The starting design was a 120-residue nanobody modelled against a YraN family protein from Senegalimassilia. All structures and binding effects described here are computed estimates that only experiments could confirm.

Target sequence: MVGIDTQHEAEGIAARFLTRHGYEIIARRWRCPSGTADIIARDSEELVFAGVAASRKAHPAARPVDSEKRARLESVAAAFTSRYDAECIPFRFDVVSVVIYDGSDRAMIRHHINALG

Starting nanobody: EVQLVESGGGLVQPGGSLRLSCAASGFTFSNYDMAWFRQAPGKEREFVAESSRGGRTKYGASVVGRFTMSRDDSKNTVYLQMNSLRAEDTAVYYCAAGETDGKRLLLYYWGQGTLVTVSS

Here is the predicted structure of the unmutated complex.
């Protein structure tokens, strides 16, 4: 678990990463009664609901998305697509991992496409 | 399709030398900052060396004076010359590429790593 300042910084890094790789950022920290989407983006074909995983450790931890978290994310996606008349647009869930090394001026970014499994 | 492929790892005795290479493809090499990191089993990934696109180099405190990073833009390759190797240099060495956002070097691309073992 990381502090909220670290999480918000990682979200900015992730948004920059996605922009640099051709994604359009539609929304950040989009809220509805079901929860919050960290980043909502679009590539040429799909809406992308990207969760940002901030860490201070470089070790990849195998951390599966549990069924309750998956259901919340699906509800957030449904809320977004309904509100903005985007139900016909396919979507996916990605994770952007951001490791911010403690005391360091360096960060590691990894993009896990279609991470909801 | 960005790829970074490290090579040159192996077994070497303490006090010895080894030269690592990292061949890059899929991006305009001269526009990126390049770095070497290493990771010993059970430890955090540790900064080793960085070469900015402007030619500046930086080194981790544990390797300064012993390791030298260089880049050859005509071959899209970076090198790490490791001299006076010690047992604590044993690790998987990773090449990385990225850019600065003005505050941090953001490392977007990573190689698979090459193992260096320093043992008698």
């Amino acid at each position: 678990m990381v502090g909220i300042d670290t999480q918000h910084e990682a979200e900015g890094i992730a948004a920059r990463f996605l922009t640099r790789h051709g994604y359009e950022i539609i929304a950040r920290r989009w809220r509805c009664p079901s929860g919050t989407a960290d980043i909502i983006a679009r590539d040429s074909e799909e809406l992308v609901f990207a969760g940002v995983a901030a860490s201070r450790k470089a070790h990849p931890a195998a951390r599966p998305v549990d069924s309750e978290k998956r259901a919340r994310l699906e509800s957030v996606a449904a809320a977004f697509t309904s509100r903005y008349d985007a139900e016909c647009i396919p979507f996916r869930f990605d994770v952007v991992s951001v490791v911010i090394y403690d005391g360091s001026d360096r960060a590691m970014i990894r993009h896990h496409i279609n991470a909801l499994g | 399709e960005v790829q970074l492929v490290e090579s040159g790892g192996g077994l070497v005795q303490p006090g010895g030398s080894l030269r690592l290479s990292c061949a890059a493809s899929g991006f305009t090499f001269s526009n990126y900052d390049m770095a070497w990191f290493r990771q010993a089993p059970g430890k955090e990934r540790e900064f080793v060396a960085e070469s900015s696109r402007g030619g500046r180099t930086k080194y981790g405190a544990s390797v300064v004076g012993r390791f030298t990073m260089s880049r050859d833009d005509s071959k899209n390759t970076v090198y790490l010359q490791m001299n006076s190797l010690r047992a604590e240099d044993t690790a998987v060495y990773y090449c990385a590429a990225g850019e600065t956002d003005g505050k941090r070097l953001l490392l977007y691309y990573w190689g698979q790593g090459t193992l260096v073992t320093v043992s008698s």

Residues are numbered sequentially along each chain, without an antibody numbering scheme. The binder's CDR3 loop lay along a target strand, with L105 and L107 hydrogen-bonding, backbone to backbone, to the target's D105, A107 and I109. Beside this pairing, binder L106 and Y108 covered a patch formed by target I13, F17, H21 and I109. Salt bridges surrounded it: binder E99 to target R16 and R20, binder K103 and R104 to target E9, and binder E50 and K58 to target R106 and D105, respectively. Each step changed the binder and was compared with the baseline, the best design up to that point.

Step 1 changed D to Q at position 101, which rested against target R16, and L to F at position 105, which paired with target D105 and A107. Predicted affinity went down. Both new residues kept those contacts, but the salt bridges from binder E50 and K103 disappeared. The loop may have shifted, though neither change could be blamed individually.

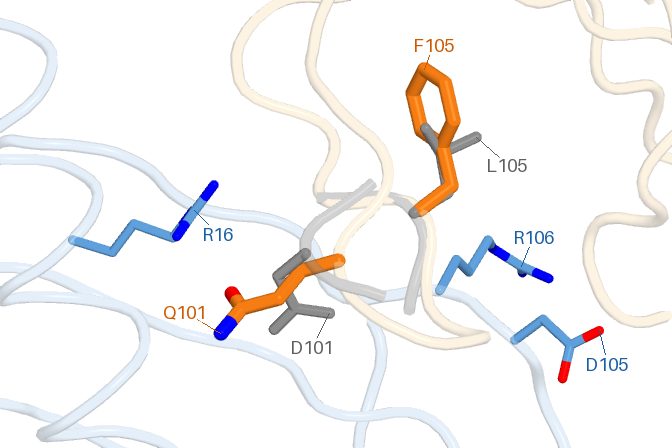
D to Q at 101 and L to F at 105 near target R16, D105 and R106, with old side chains gray, new ones orange and target residues blue. Each close-up shows one of several predicted models, with close polar atoms joined by dashes; the text follows the consensus of the predictions, so the two can differ.

Step 2 changed K to S at position 103 and R to I at position 104. Both originals formed salt bridges with target E9, and the arginine also contacted target S104, D105 and R106. The model indicated essentially unaltered binding. The serine only grazed target D105, the isoleucine lay against target S104, D105 and R106, and binder D101 gained salt bridges to target R16 and R20. These contacts may have offset the lost charge pairs.

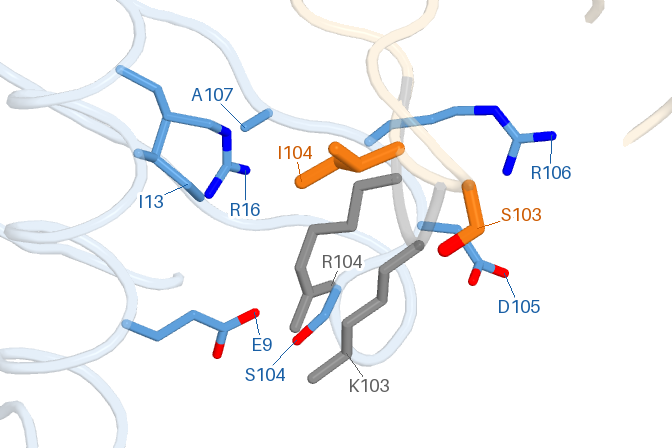
K to S at 103 and R to I at 104, with target E9, I13, S104, D105 and R106.

Step 3 changed E to T at position 50 and K to Y at position 103, which had formed salt bridges with target R106 and E9, respectively. In predicted binding, the baseline held a large advantage. The variant could not be placed reliably, so the loss of both charge pairs was only a possible cause.

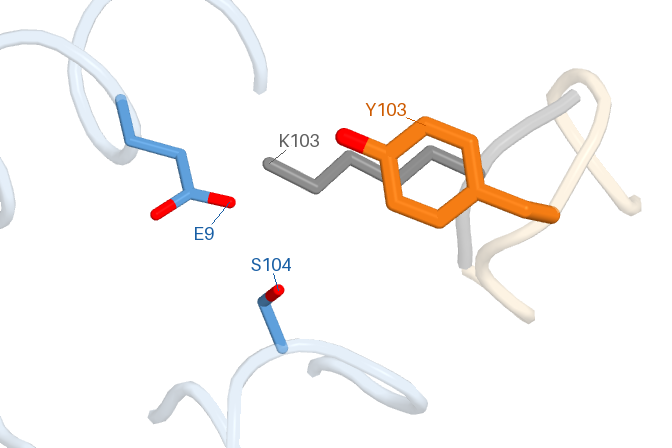
K to Y at 103, with target E9 and S104.

Step 4 changed R to F at position 104, a partner of target E9, and L to I at position 105, part of the strand pairing. The variant's computed binding was far weaker than the baseline's. The ring met target E9, I13, D105 and R106, and the pairing survived, but binder L106 lost target I109 and binder Y109 lost its hydrogen bond to target H21. The new shapes may have disturbed their neighbors' fit.

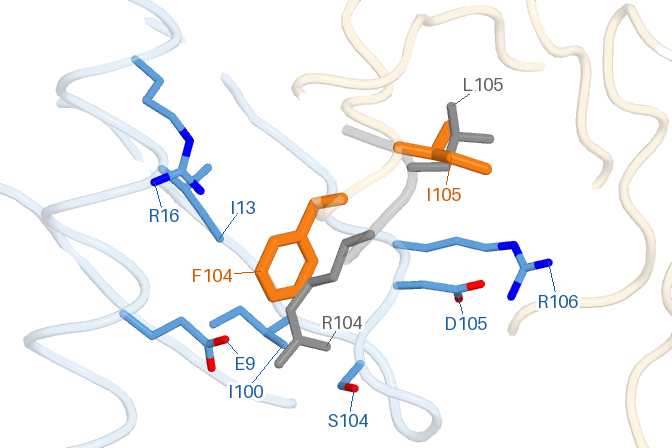
R to F at 104 and L to I at 105, with target E9, I13, D105 and R106.

Step 5 changed L to A at position 107, whose backbone bonded to target A107 and I109. This mutant was expected to bind much less avidly than the baseline. No trustworthy pose emerged. Alanine can make the same backbone bonds, so the leucine side chain may have been supporting this particular version of the loop.

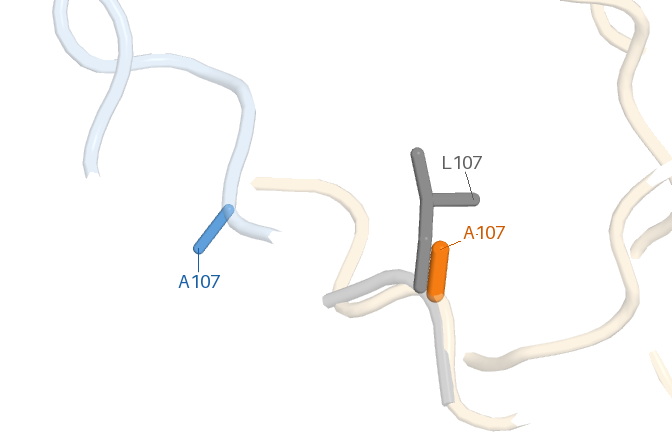
L to A at binder position 107, beside target A107.

Step 6 changed only K to S at position 103, the lysine paired with target E9. With serine in the sequence, predicted affinity was lower. The new residue merely brushed target D105, and the missing salt bridge probably mattered while binder R104 remained. Since step 2 had broken even, its isoleucine at 104 apparently compensated.

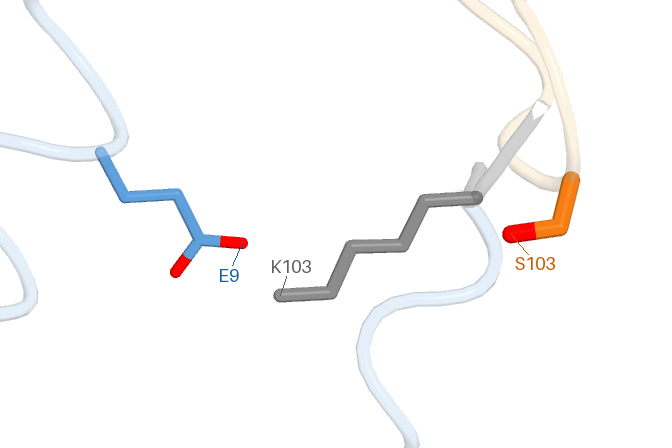
K to S at 103, with target E9.

Step 7 changed L to F at position 106, which nestled against target I13 and I109. Predicted affinity fell. The ring kept both contacts and reached target R16, but binder D101 lost R16, and binder K103 lost target E9. The bulkier side chain probably displaced nearby parts of the loop.

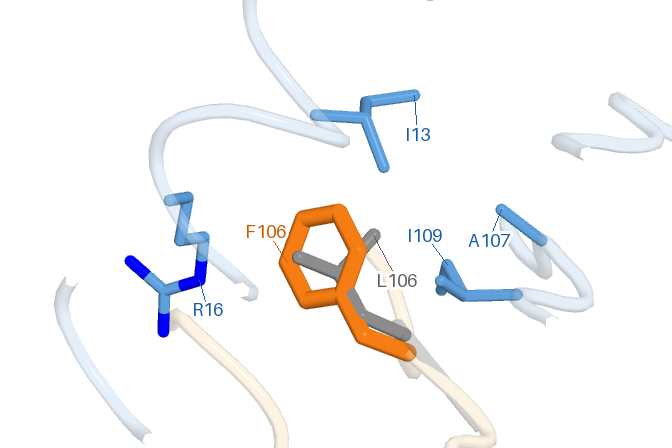
L to F at 106, with target I13, R16, A107 and I109.

Step 8 changed K to H at position 103, a partner of target E9, and L to E at position 107, which paired with target A107 and I109. The model reported severely impaired binding and no dependable arrangement of the complex. A charge in the closely paired strand may have been costly, although the lysine's removal could also have contributed.

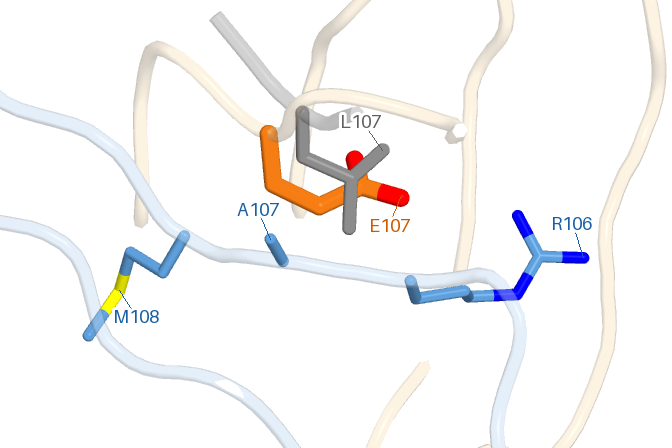
L to E at 107, with target R106, A107 and M108.

Step 9 changed R to G at position 104, which contacted target E9 and S104 through R106, and Y to H at position 108, which covered target F17, H21 and I109. The predicted comparison strongly favored the baseline. Glycine hardly reached target D105, and histidine retained only target F17. Lost contact and glycine's flexibility may together have loosened the loop.

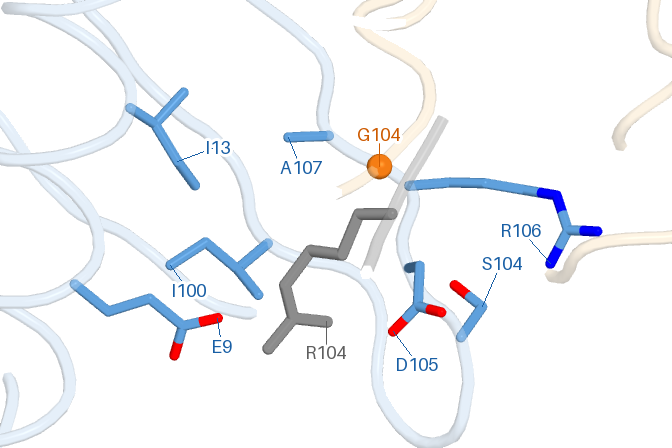
R to G at 104, with target E9, I13, S104, D105 and R106.

Step 10 changed E to K at position 50, the partner of target R106, and T to E at position 100, which had a backbone hydrogen bond to target R16. Modelled binding was weaker than the baseline's. Neither new residue held a lasting target contact. Reversing the charge that faced an arginine was a plausible cause, though it was not tested alone.

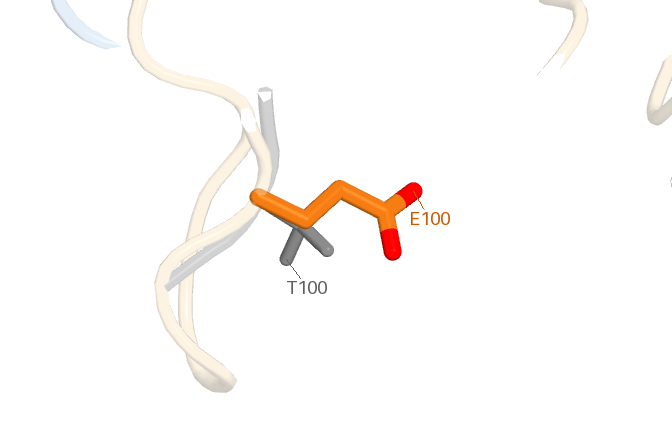
T to E at 100, with no target residue close enough to draw.

Step 11 changed K to S at position 103 and R to T at position 104, replacing both partners of target E9. The mutant was expected to bind about as well as the baseline. Serine skimmed target D105, while threonine kept the hydrogen bond to the backbone of target S104 and touched target D105 and R106. Like isoleucine, this compact, branched residue seemed to offset the serine's cost.

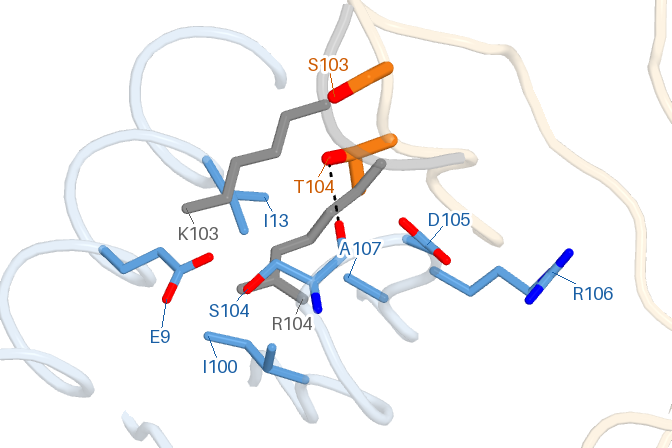
K to S at 103 and R to T at 104, with target E9, S104, D105 and R106.

Step 12 changed D to E at position 101, next to target R16, and R to H at position 104, a partner of target E9. With both in place, computed affinity was much lower. The pose was too uncertain for contacts to explain why.

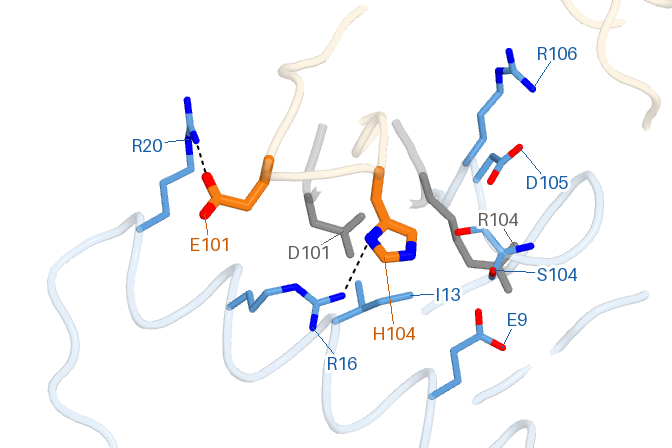
D to E at 101 and R to H at 104, with target E9, I13, R16 and R20.

Step 13 changed R to I at position 104, which bridged to target E9, and Y to V at position 108, which lay over target F17, H21 and I109. Predicted affinity went up, and both changes entered the baseline. Isoleucine contacted target I13 as well as S104 through R106, while valine kept only target I109. Binder E99 gained a hydrogen bond to target H21, and binder D101 took over its salt bridge to target R16. Binder K103 lost target E9. Hydrophobic contact at 104 and extra room near H21 may both have helped.

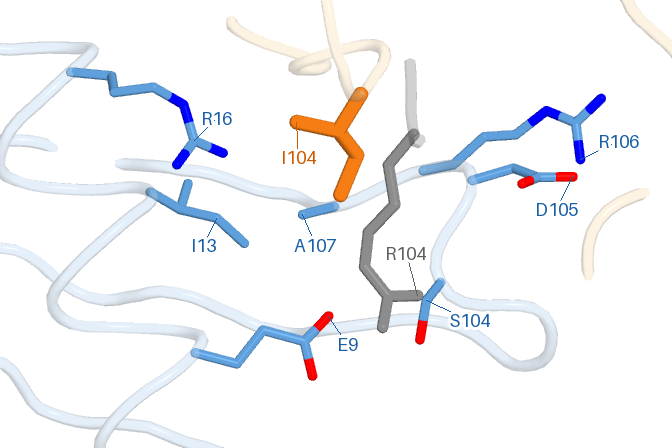
R to I at 104, with target E9, I13, S104, D105 and R106.

Step 14 changed L to N at position 105, which paired with target D105 and A107 and now also leaned on target R106. The model indicated impaired binding. Asparagine preserved the backbone bonds but lost the R106 contact, suggesting that leucine's fit against the arginine was useful.

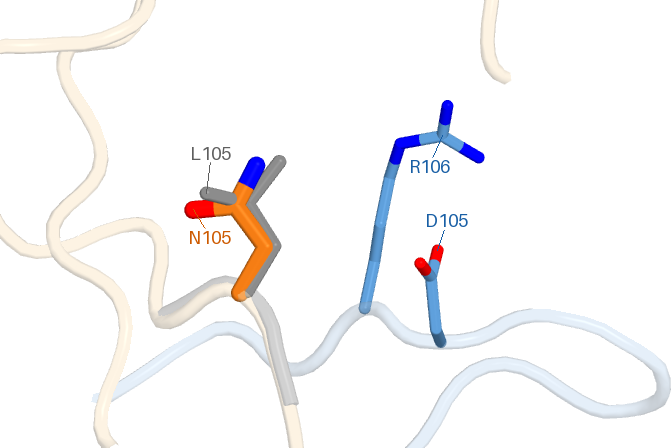
L to N at 105, with target D105 and R106.

Step 15 changed K to F at position 103, now near the like-charged target R16, and L to D at position 107, which bonded to and touched target A107. The baseline had a wide advantage in predicted binding. The variant found no reliable pose. As in step 8, an acid at 107 was a suspect, but again position 103 had changed too.

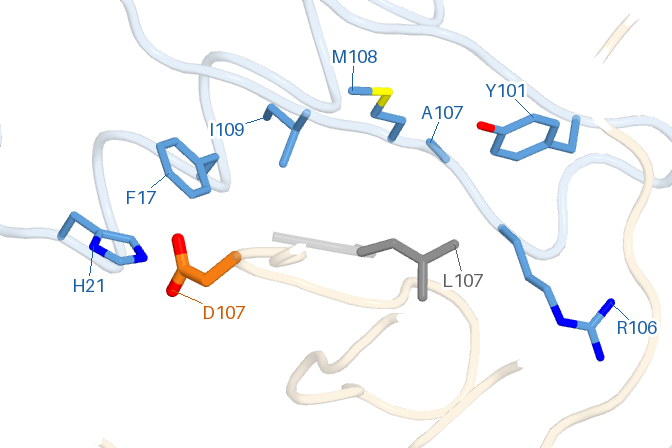
L to D at 107, laid onto the earlier design's pose, with target R106, A107, M108 and I109.

Step 16 changed T to R at position 100, which only grazed target R20, and K to S at position 103, near target R16. Computed binding was stronger than the baseline's, and both changes were carried forward. The new residues made only glancing contacts, but binder D101 gained a salt bridge to target R20 and binder E99 reached target F17. Having lost its acidic partner, the lysine may have become a source of repulsion, although the arginine's share could not be separated.

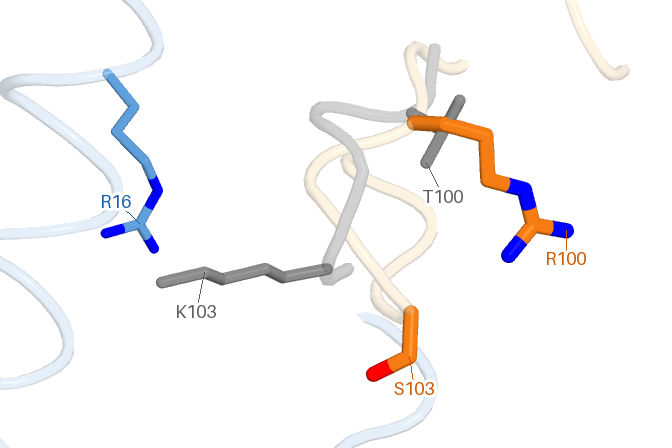
T to R at 100 and K to S at 103, with target R16.

Step 17 changed E to L at position 99, which touched target F17, hydrogen-bonded to target H21 and formed a salt bridge with target R20. The mutant was expected to bind far less avidly. Leucine simply rested against R20, and binder D101 lost its bridge to that arginine too. This basic, polar spot evidently favored a carboxylate.

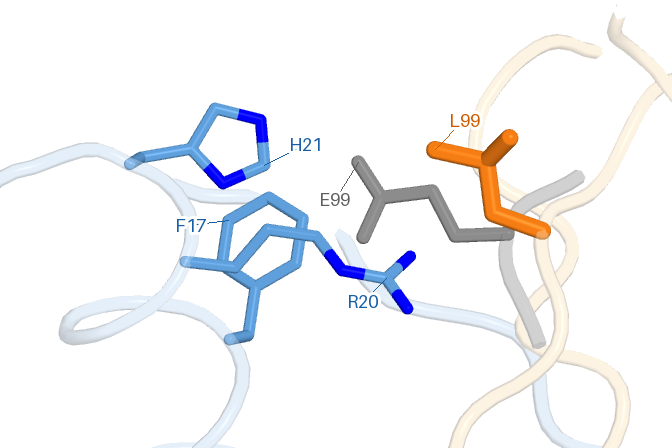
E to L at 99, with target F17, R20 and H21.

Step 18 changed L to A at position 107, whose backbone paired with target A107 and I109. With alanine there, predicted affinity was higher, and the change was kept. The pairing held, and the alanine, along with binder F37 and R45, now contacted target M108. The smaller side chain probably let the framework settle closer. The same change had fared very poorly in step 5, so its effect apparently depended on the changes adopted since.

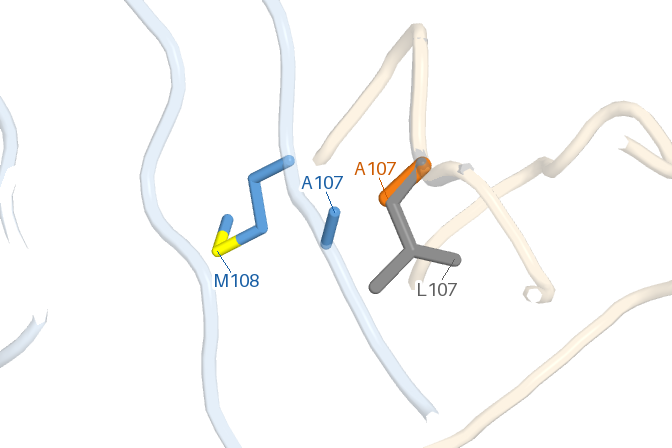
L to A at binder position 107, with target A107 and M108.

That variant was the best overall, with a confidently modelled interface and far stronger predicted binding than the start. It carried R100, S103, I104, A107 and V108.

Final nanobody: EVQLVESGGGLVQPGGSLRLSCAASGFTFSNYDMAWFRQAPGKEREFVAESSRGGRTKYGASVVGRFTMSRDDSKNTVYLQMNSLRAEDTAVYYCAAGERDGSILLAVYWGQGTLVTVSS

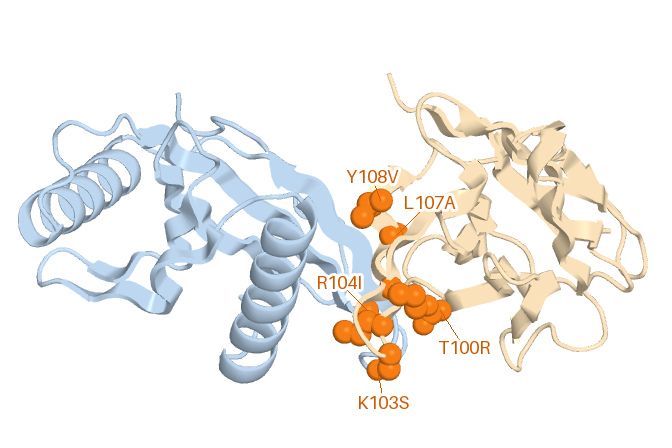
The final complex, with the target pale blue, the binder pale orange and the changed side chains as orange spheres.

For this target, the predictions favored a CDR3 whose positions 105 and 107 paired through the backbone with target D105, A107 and I109. Moderately sized hydrophobic side chains suited the surrounding surface: isoleucine at 104 against target I13 and R106, leucine at 105 against target R106, leucine at 106 among target I13, F17 and I109, and valine at 108 by target F17 and I109. Binder F37, R45 and W110 closed around target M108.

The favored designs also kept acids facing the target's arginines, most clearly binder E99 at target R20, along with binder D101 at target R16 and binder E50 at target R106. Salt bridges to target E9 were dispensable. Serine at 103 and alanine at 107 were favored only once the loop had been remodelled. The predictions argued against leucine at 99, asparagine at 105 and phenylalanine at 106 and, less certainly because they came in paired changes, against rings or glycine at 104, acids at 107 and loss of the acid at 50.